Target, a DUF6894 family protein from Methylobacterium: MRYYIDIEDRQRHSFDCEGIELPDLEAAKAEAIAVILDVCRDAFIGRMQDELTASVRDESGGMLFRAKLLLHKERLG

Starting binder, a nanobody: QVQLVESGGGSVQAGGSLRLSCAASGKTDSVKQMGWFRQAPGKEREGVAALNTGDGSTYYADSVKGRFTVSLDNAKNTVYLQMNSLKPEDTALYYCAAANTLSTYWHNEFLYAYWGQGTQVTVSA

Backbone model:
């Protein structure tokens, strides 16, 4: 089945037009999580973001799953 | 830290070919993946092709497989996109992009930290 994984942070949104063929929704969930982990170092350190969200859609545009990765930072002192 | 300059765009009739170049400069040693993206008027920017600079693995969008080839000249820090059998639907502004990390989900724009300004490709019927 073809799944579409959109990525966003507080400033940018990437709409997935290509998608990826995966055997089932569980594989698509795992891929979405892997994608935000793949980009989080650059996003959190390089671009100083504190949030990444991956959203899984099907061919009909239906939202099936969302994963969010948060970096909580506190200034002490 | 990495600057990317595209060239080679232009106008061509359907069935023709073009070769795009992307010259990378700056801290290019940190670049692990290079990609080509395109954006047609009124459409979302989409991934076209990508290349792992370490092992040379390549990835392509389904719409361009068999027609486009991405390659790298390490000596010149230049990535190429050879575009054959061009169609009117290939008309777009083509961007070169560079990433400091690897991902098999290569068409995700968030992967790429550095972007060129784009080169126009126009394919007439």
């Amino acid at each position: 089945m073809r799944y579409y994984i959109d990525i966003e942070d507080r400033q940018r949104h990437s709409f997935d037009c290509e998608g990826i063929e995966l055997p089932d929704l569980e594989a698509a969930k795992a891929e979405a999580i892997a994608v935000i982990l793949d980009v989080c170092r650059d996003a959190f350190i390089g671009r100083m973001q504190d949030e990444l969200t991956a959203s899984v859609r099907d061919e009909s545009g239906g939202m099936l799953f969302r994963a969010k990765l948060l970096l909580h930072k506190e200034r002490l002192g | 830290q990495v600057q990317l300059v595209e060239s080679g765009g232009g106008s061509v009739q359907a069935g023709g070919s073009l070769r795009l170049s992307c010259a990378a400069s700056g801290k290019t040693d940190s670049v692990k993946q290079m990609g080509w993206f395109r954006q047609a008027p009124g459409k979302e920017r989409e991934g076209v092709a990508a290349l792992n600079t370490g092992d040379g693995s390549t990835y392509y969008a389904d719409s361009v497989k068999g027609r486009f080839t991405v390659s790298l000249d390490n000596a010149k820090n230049t990535v190429y996109l050879q575009m054959n059998s061009l169609k009117p639907e290939d008309t777009a502004l083509y961007y070169c992009a560079a990433a400091n990390t690897l991902s098999t989900y290569w068409h995700n724009e968030f992967l790429y930290a550095y972007w060129g300004q784009g080169t126009q490709v126009t394919v007439s019927a």

The target site combines a helical face (Glu31, Val35, Asp38, Val39, Asp42) with a strand and loop running from Ile7 to Glu18. The binder meets it mainly through CDR3, helped by framework residues Glu44 and Asp62. Numbering is sequential along each chain, not by an antibody scheme, and every residue above 100 here belongs to the binder's CDR3.

All structures and binding effects are computed, and none is measured. Each variant is compared with the parent, the best design so far.

## Positions 101, 110 and 111

What do Thr101Arg, Phe110Leu and Leu111Val do to affinity? Phe110 lies against target Ile7 to Asp9, Arg12 to Ser14, Val39 and Leu52, while Thr101 grazes Asp38 and Leu111 grazes Val39.

They lower predicted affinity sharply, and the starting design remains the parent. The variant has no reliable placement on the target, so its contacts cannot tell us which edit matters.

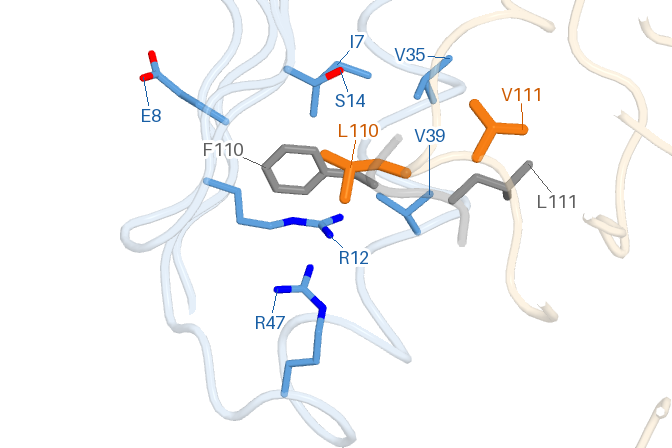
Phe110Leu and Leu111Val with target Ile7, Arg12 and Val39, showing old side chains in gray, new ones in orange and target residues in blue. Only one of the repeated predictions is pictured each time, with dashes for its possible hydrogen bonds; the text follows the consensus of the predictions, so the two can differ.

## Positions 101, 107 and 110

Do Thr101Arg, His107Lys and Phe110Leu affect binding? His107 hydrogen-bonds to target Asp16 and rests on Glu18, Thr101 brushes Asp38, and Phe110 covers the patch around Ile7.

They seem to: predicted binding weakens greatly, and the parent stays. Positive charges look sensible beside these acids, but no trustworthy complex emerges to explain the loss.

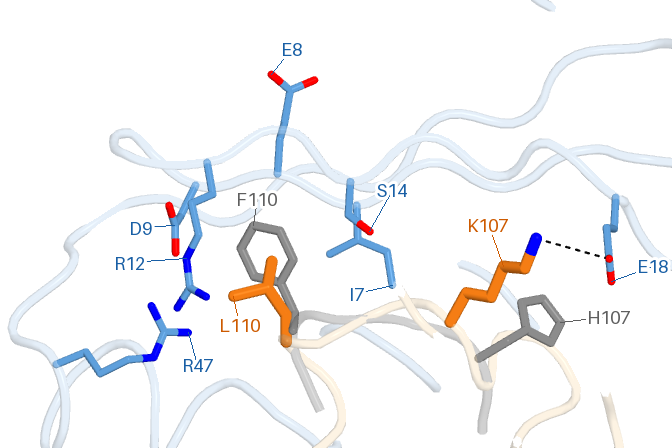
Phe110Leu and His107Lys with target Ile7, Arg12 and Glu18.

## Positions 105, 111 and 112

Is binding impaired by Tyr105Arg, Leu111Ser and Tyr112Asp? Tyr105 lies against target Ile5, Ile20, Glu31 and Val35, hydrogen-bonding to Asp16 and the Ile5 backbone. Leu111 and Tyr112 just reach Val39 and Arg47, respectively.

Yes, severely in the prediction, so the edits are dropped. The binder's position becomes uncertain. Arginine may suit Tyr105's largely nonpolar surroundings poorly, though the other edits could contribute.

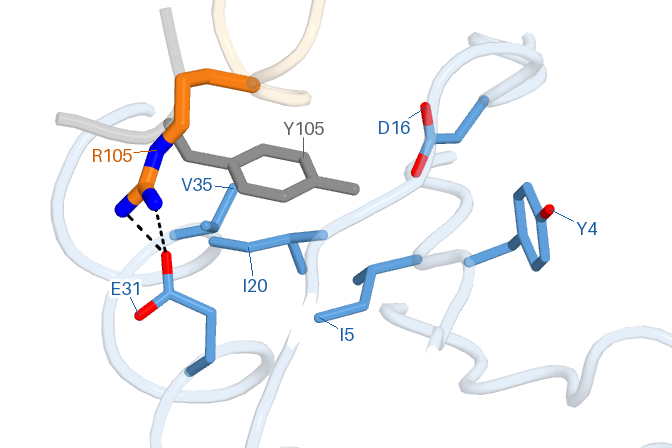
Tyr105Arg with target Ile5, Asp16, Ile20 and Val35.

## Positions 102, 109 and 111

What happens to affinity with Leu102Pro, Glu109Asp and Leu111Ala? The old residues make only glancing contact with target Asp38, Ser14 and Val39, respectively.

Predicted affinity falls steeply, with no settled binding arrangement, and the parent stands. Lightly touching residues can still shape a loop, and proline's restricted backbone might disturb this one.

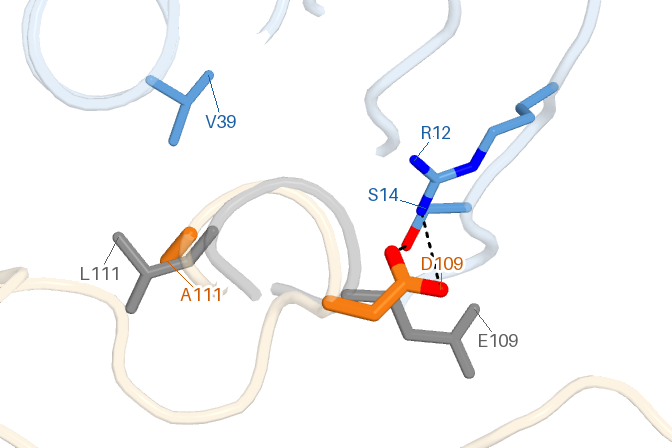
Glu109Asp and Leu111Ala with target Arg12, Ser14 and Val39.

## Positions 101, 110 and 111 again

Tell me, do Thr101Ser, Phe110Ser and Leu111Val change how the binder binds? Each shrinks a side chain: Phe110 spans target Ile7, Val39 and Leu52, while the others skim Asp38 and Val39.

Apparently so: modelled binding is much weaker, and the variant is set aside. Its docking is unresolved, but a small, polar serine at 110 plausibly leaves nonpolar target surface uncovered.

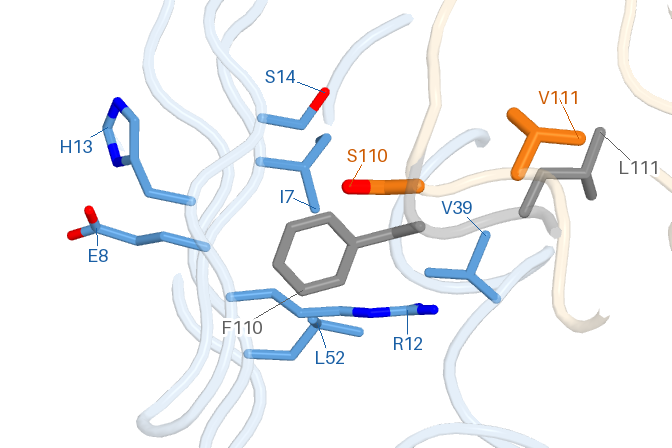
Phe110Ser and Leu111Val with target Ile7, Val39 and Leu52.

## Positions 107, 108 and 110

Does binding suffer with His107Leu, Asn108Tyr and Phe110Tyr? His107 bonds to target Asp16, Asn108 lightly touches Ile7, Ser14, Val35 and Val39, and Phe110 also lies against Ile7.

It is predicted to suffer badly, and the parent is kept. No dependable complex appears. Leucine cannot hydrogen-bond through its side chain, and the added tyrosines may crowd one another.

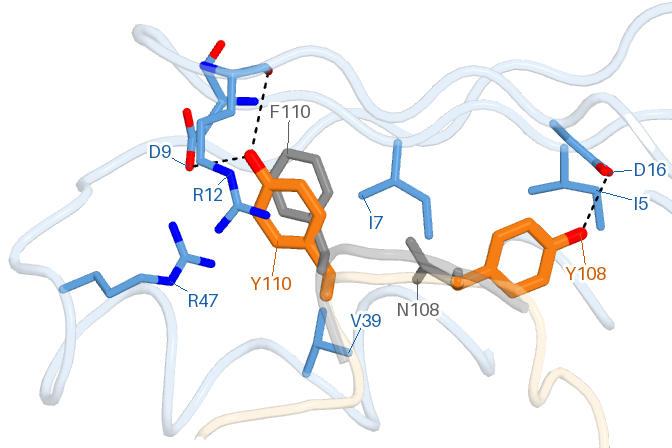
Phe110Tyr and Asn108Tyr with target Ile7, Asp16 and Val39.

## Positions 105, 107 and 110

What do Tyr105Trp, His107Gln and Phe110Leu do to affinity? Tyr105 and His107 both hydrogen-bond to target Asp16, and Phe110 sits against the Arg12 loop.

They lower it greatly in the model, and none is adopted. The binder finds no clear seat. Tryptophan is bulkier than tyrosine and lacks its hydroxyl, which may matter, but that edit is not isolated.

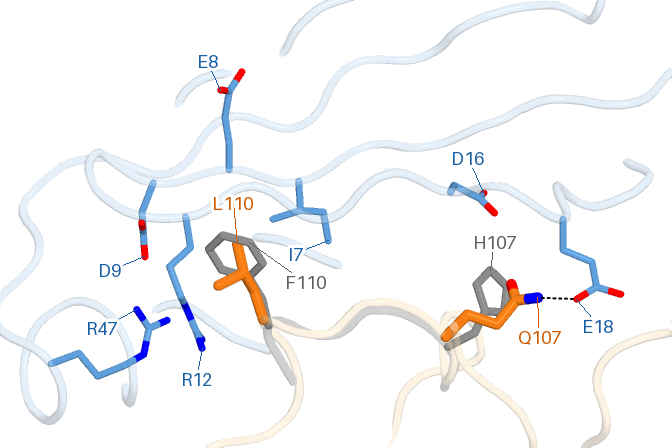
Phe110Leu and His107Gln with target Ile7, Asp16 and Glu18.

## Positions 103, 110 and 112

Is binding affected by Ser103Tyr, Phe110Lys and Tyr112Glu? Ser103 hydrogen-bonds to target Asp38, Phe110 contacts Ile7 and Leu52, and Tyr112 brushes Arg47.

It seems so: computed binding weakens drastically, and the parent holds. The new contacts are unknown. Burying lysine's charge against nonpolar residues could be costly, as could forcing a ring into serine's space.

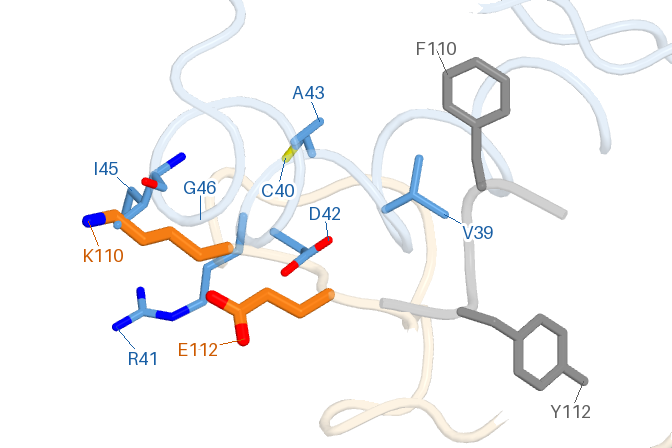
Phe110Lys and Tyr112Glu, with the variant laid onto the parent's pose, alongside target Val39, Asp42 and Ile45.

## Positions 105, 110 and 112

Is binding impaired by Tyr105Gly, Phe110Val and Tyr112Trp? Tyr105 covers target Ile20 and Val35, Phe110 covers Ile7 and Val39, and Tyr112 grazes Arg47.

Yes, heavily by prediction, so the parent is unchanged. The complex is poorly defined. Glycine removes a whole side chain and loosens the backbone, while valine may be too short at 110.

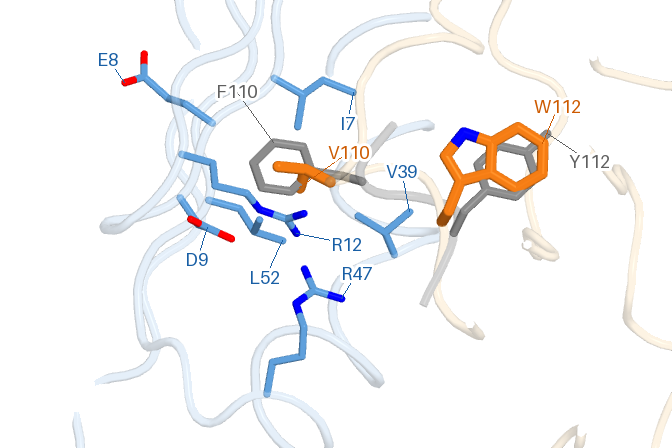
Phe110Val and Tyr112Trp with target Ile7, Val39 and Arg47.

## Positions 103, 105 and 110

Where does affinity go with Ser103Tyr, Tyr105Trp and Phe110Asp? Ser103 bonds to target Asp38, Tyr105 bonds to Asp16, and Phe110 touches Glu8 and Asp9 as well as Ile7.

Far down, the prediction says, and the edits are discarded. No convincing placement is found. Aspartate at 110 would face like charges, and the enlarged neighbours may fit poorly.

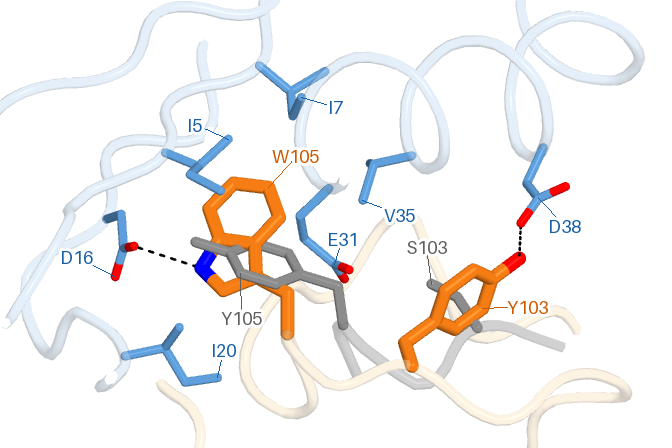
Tyr105Trp and Ser103Tyr with target Asp16, Val35 and Asp38.

## Aromatics at 101, 110 and 111

Do Thr101Phe, Phe110Tyr and Leu111Tyr alter binding? Thr101 and Leu111 skim target Asp38 and Val39, and Phe110 lies between the Arg12 loop and Val39.

They appear to: predicted binding is far weaker, and the parent remains. With the binder's location in doubt, crowding by the added bulk is only a guess.

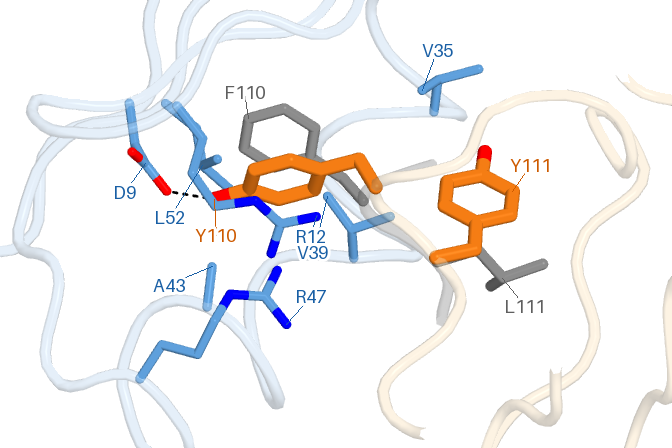
Phe110Tyr and Leu111Tyr with target Arg12, Val39 and Leu52.

## Positions 102, 105 and 110

Do Leu102Met, Tyr105Gln and Phe110Ile harm binding? Leu102 grazes target Asp38, Tyr105 rests on Val35, and Phe110 rests on Ile7.

Yes, expected binding drops sharply, and the variant is left behind. It yields no credible complex. Glutamine can hydrogen-bond but lacks tyrosine's flat surface, a possible cause among several.

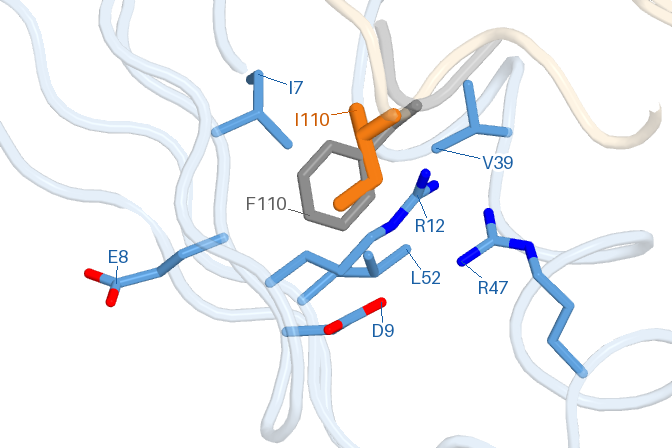
Phe110Ile with target Ile7, Val39 and Leu52.

## Positions 108, 110 and 113

What do Asn108Val, Phe110Leu and Ala113His do to affinity? Asn108 brushes target Ile7 and Val35, Phe110 covers the patch from Ile7 to Leu52, and Ala113 just reaches Asp42 and Arg47.

They raise predicted affinity, and this variant becomes the parent. Val108 packs against target Ile7. Leu110 keeps much of the old patch and adds a backbone hydrogen bond to Arg47. His113 hydrogen-bonds to Asp42 and leans on Gly46 and Arg47. Elsewhere, Glu109 gains a backbone hydrogen bond to target Ser14, while binder Glu44 leaves target Cys17.

Nonpolar packing at 108 and a polar partner for Asp42 probably help, though no edit can claim sole credit. Since Leu110 also appears in unsuccessful variants, its companions seem to matter.

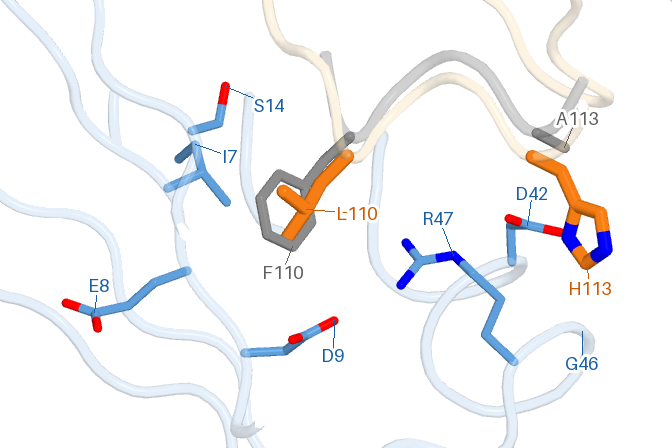
Phe110Leu and Ala113His with target Ile7, Asp42 and Arg47.

## Positions 107, 108 and 109

Do His107Gly, Val108His and Glu109Pro affect binding? His107 bonds to target Asp16, Val108 sits against Ile7, and Glu109 makes its backbone hydrogen bond to Ser14.

They seem to: modelled binding weakens greatly, so the parent keeps its place. The docking is uncertain. Glycine and proline could reshape the loop, and histidine puts a polar ring against Ile7.

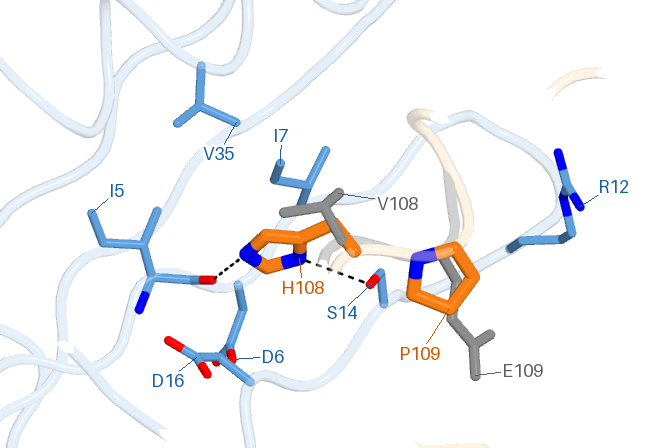
Val108His and Glu109Pro with target Ile7, Ser14 and Val35.

## Positions 101, 107 and 111

Is binding impaired by Thr101Arg, His107Lys and Leu111Val? Thr101 grazes target Asp38, His107 bonds to Asp16 and rests on Glu18, and Leu111 now packs against Val39.

Not at all; predicted binding is enhanced, and all three edits pass to the new parent. Arg101 forms salt bridges with target Asp38 and Asp42 and hydrogen-bonds to the Asp38 backbone. Lys107 trades the Asp16 bond for a salt bridge with Glu18. Val111 only brushes the helix.

Tyr105 shifts from target Ile5 toward Ala34 and Asp38, and Ser103 loses its packing against Asp38. Binder Ser63 gains a backbone hydrogen bond to target Glu18, while binder Asp62 loses its salt bridge to target Arg2.

Charge pairing is the likely benefit. Yet each edit appears earlier in much poorer variants, all lacking Val108 and His113, so the gain probably depends on the surrounding loop.

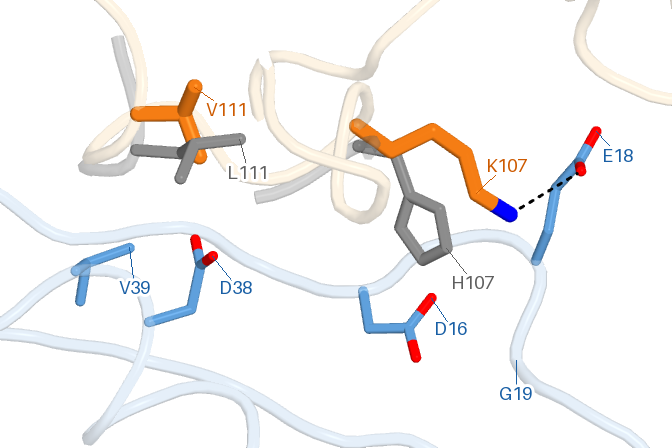
His107Lys and Leu111Val with target Glu18, Asp38 and Val39.

## Positions 33, 101 and 108

What do Gln33Tyr, Arg101Pro and Val108His do to affinity? Gln33, in the binder's CDR1, has no steady target contact. Arg101 pairs with target Asp38 and Asp42, and Val108 nestles against Ile7 and Val35.

They lower predicted affinity sharply, and the parent is retained. No reliable complex results. Proline cannot form arginine's salt bridges, and histidine may again suit the nonpolar patch poorly.

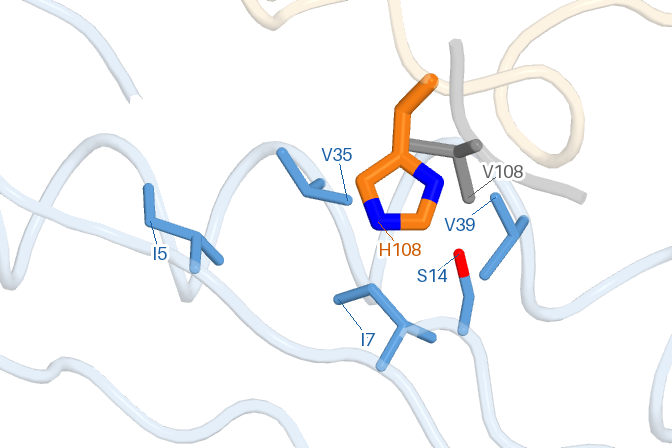
Val108His with target Ile7, Val35 and Val39.

## What this target wants

The best design carries Thr101Arg, His107Lys, Asn108Val, Phe110Leu, Leu111Val and Ala113His. It is predicted to bind far better than the start, with moderate confidence in its interface.

Its sequence: QVQLVESGGGSVQAGGSLRLSCAASGKTDSVKQMGWFRQAPGKEREGVAALNTGDGSTYYADSVKGRFTVSLDNAKNTVYLQMNSLKPEDTALYYCAAANRLSTYWKVELVYHYWGQGTQVTVSA

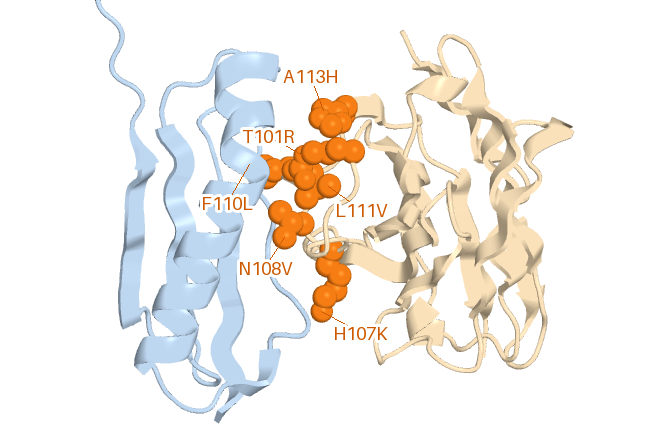
The final complex, with the target in pale blue, the binder in pale orange and side chains that differ from the start as orange spheres.

The predictions favor a nonpolar centre flanked by partners for the target's acids. In the centre, Tyr105 covers target Ala34 and Val35, a compact Val108 meets Ile7 and Val35, and Leu110 lies between the Arg12 loop and Val39. At the edges, Arg101 pairs with target Asp38 and Asp42, and Lys107 with Glu18. Ser103 and His113 hydrogen-bond to Asp38 and Asp42, while Glu109 and Tyr112 make backbone hydrogen bonds to target Ser14 and Arg12.

The predictions disfavor variants that replace Tyr105, put rings at 103 or 108, place polar or charged residues at 110, or introduce proline or glycine into CDR3. These warnings all come from combined edits, so they are tentative. The favored positive charges also need their context, as they accompany a predicted gain only with Val108 and His113 already in place.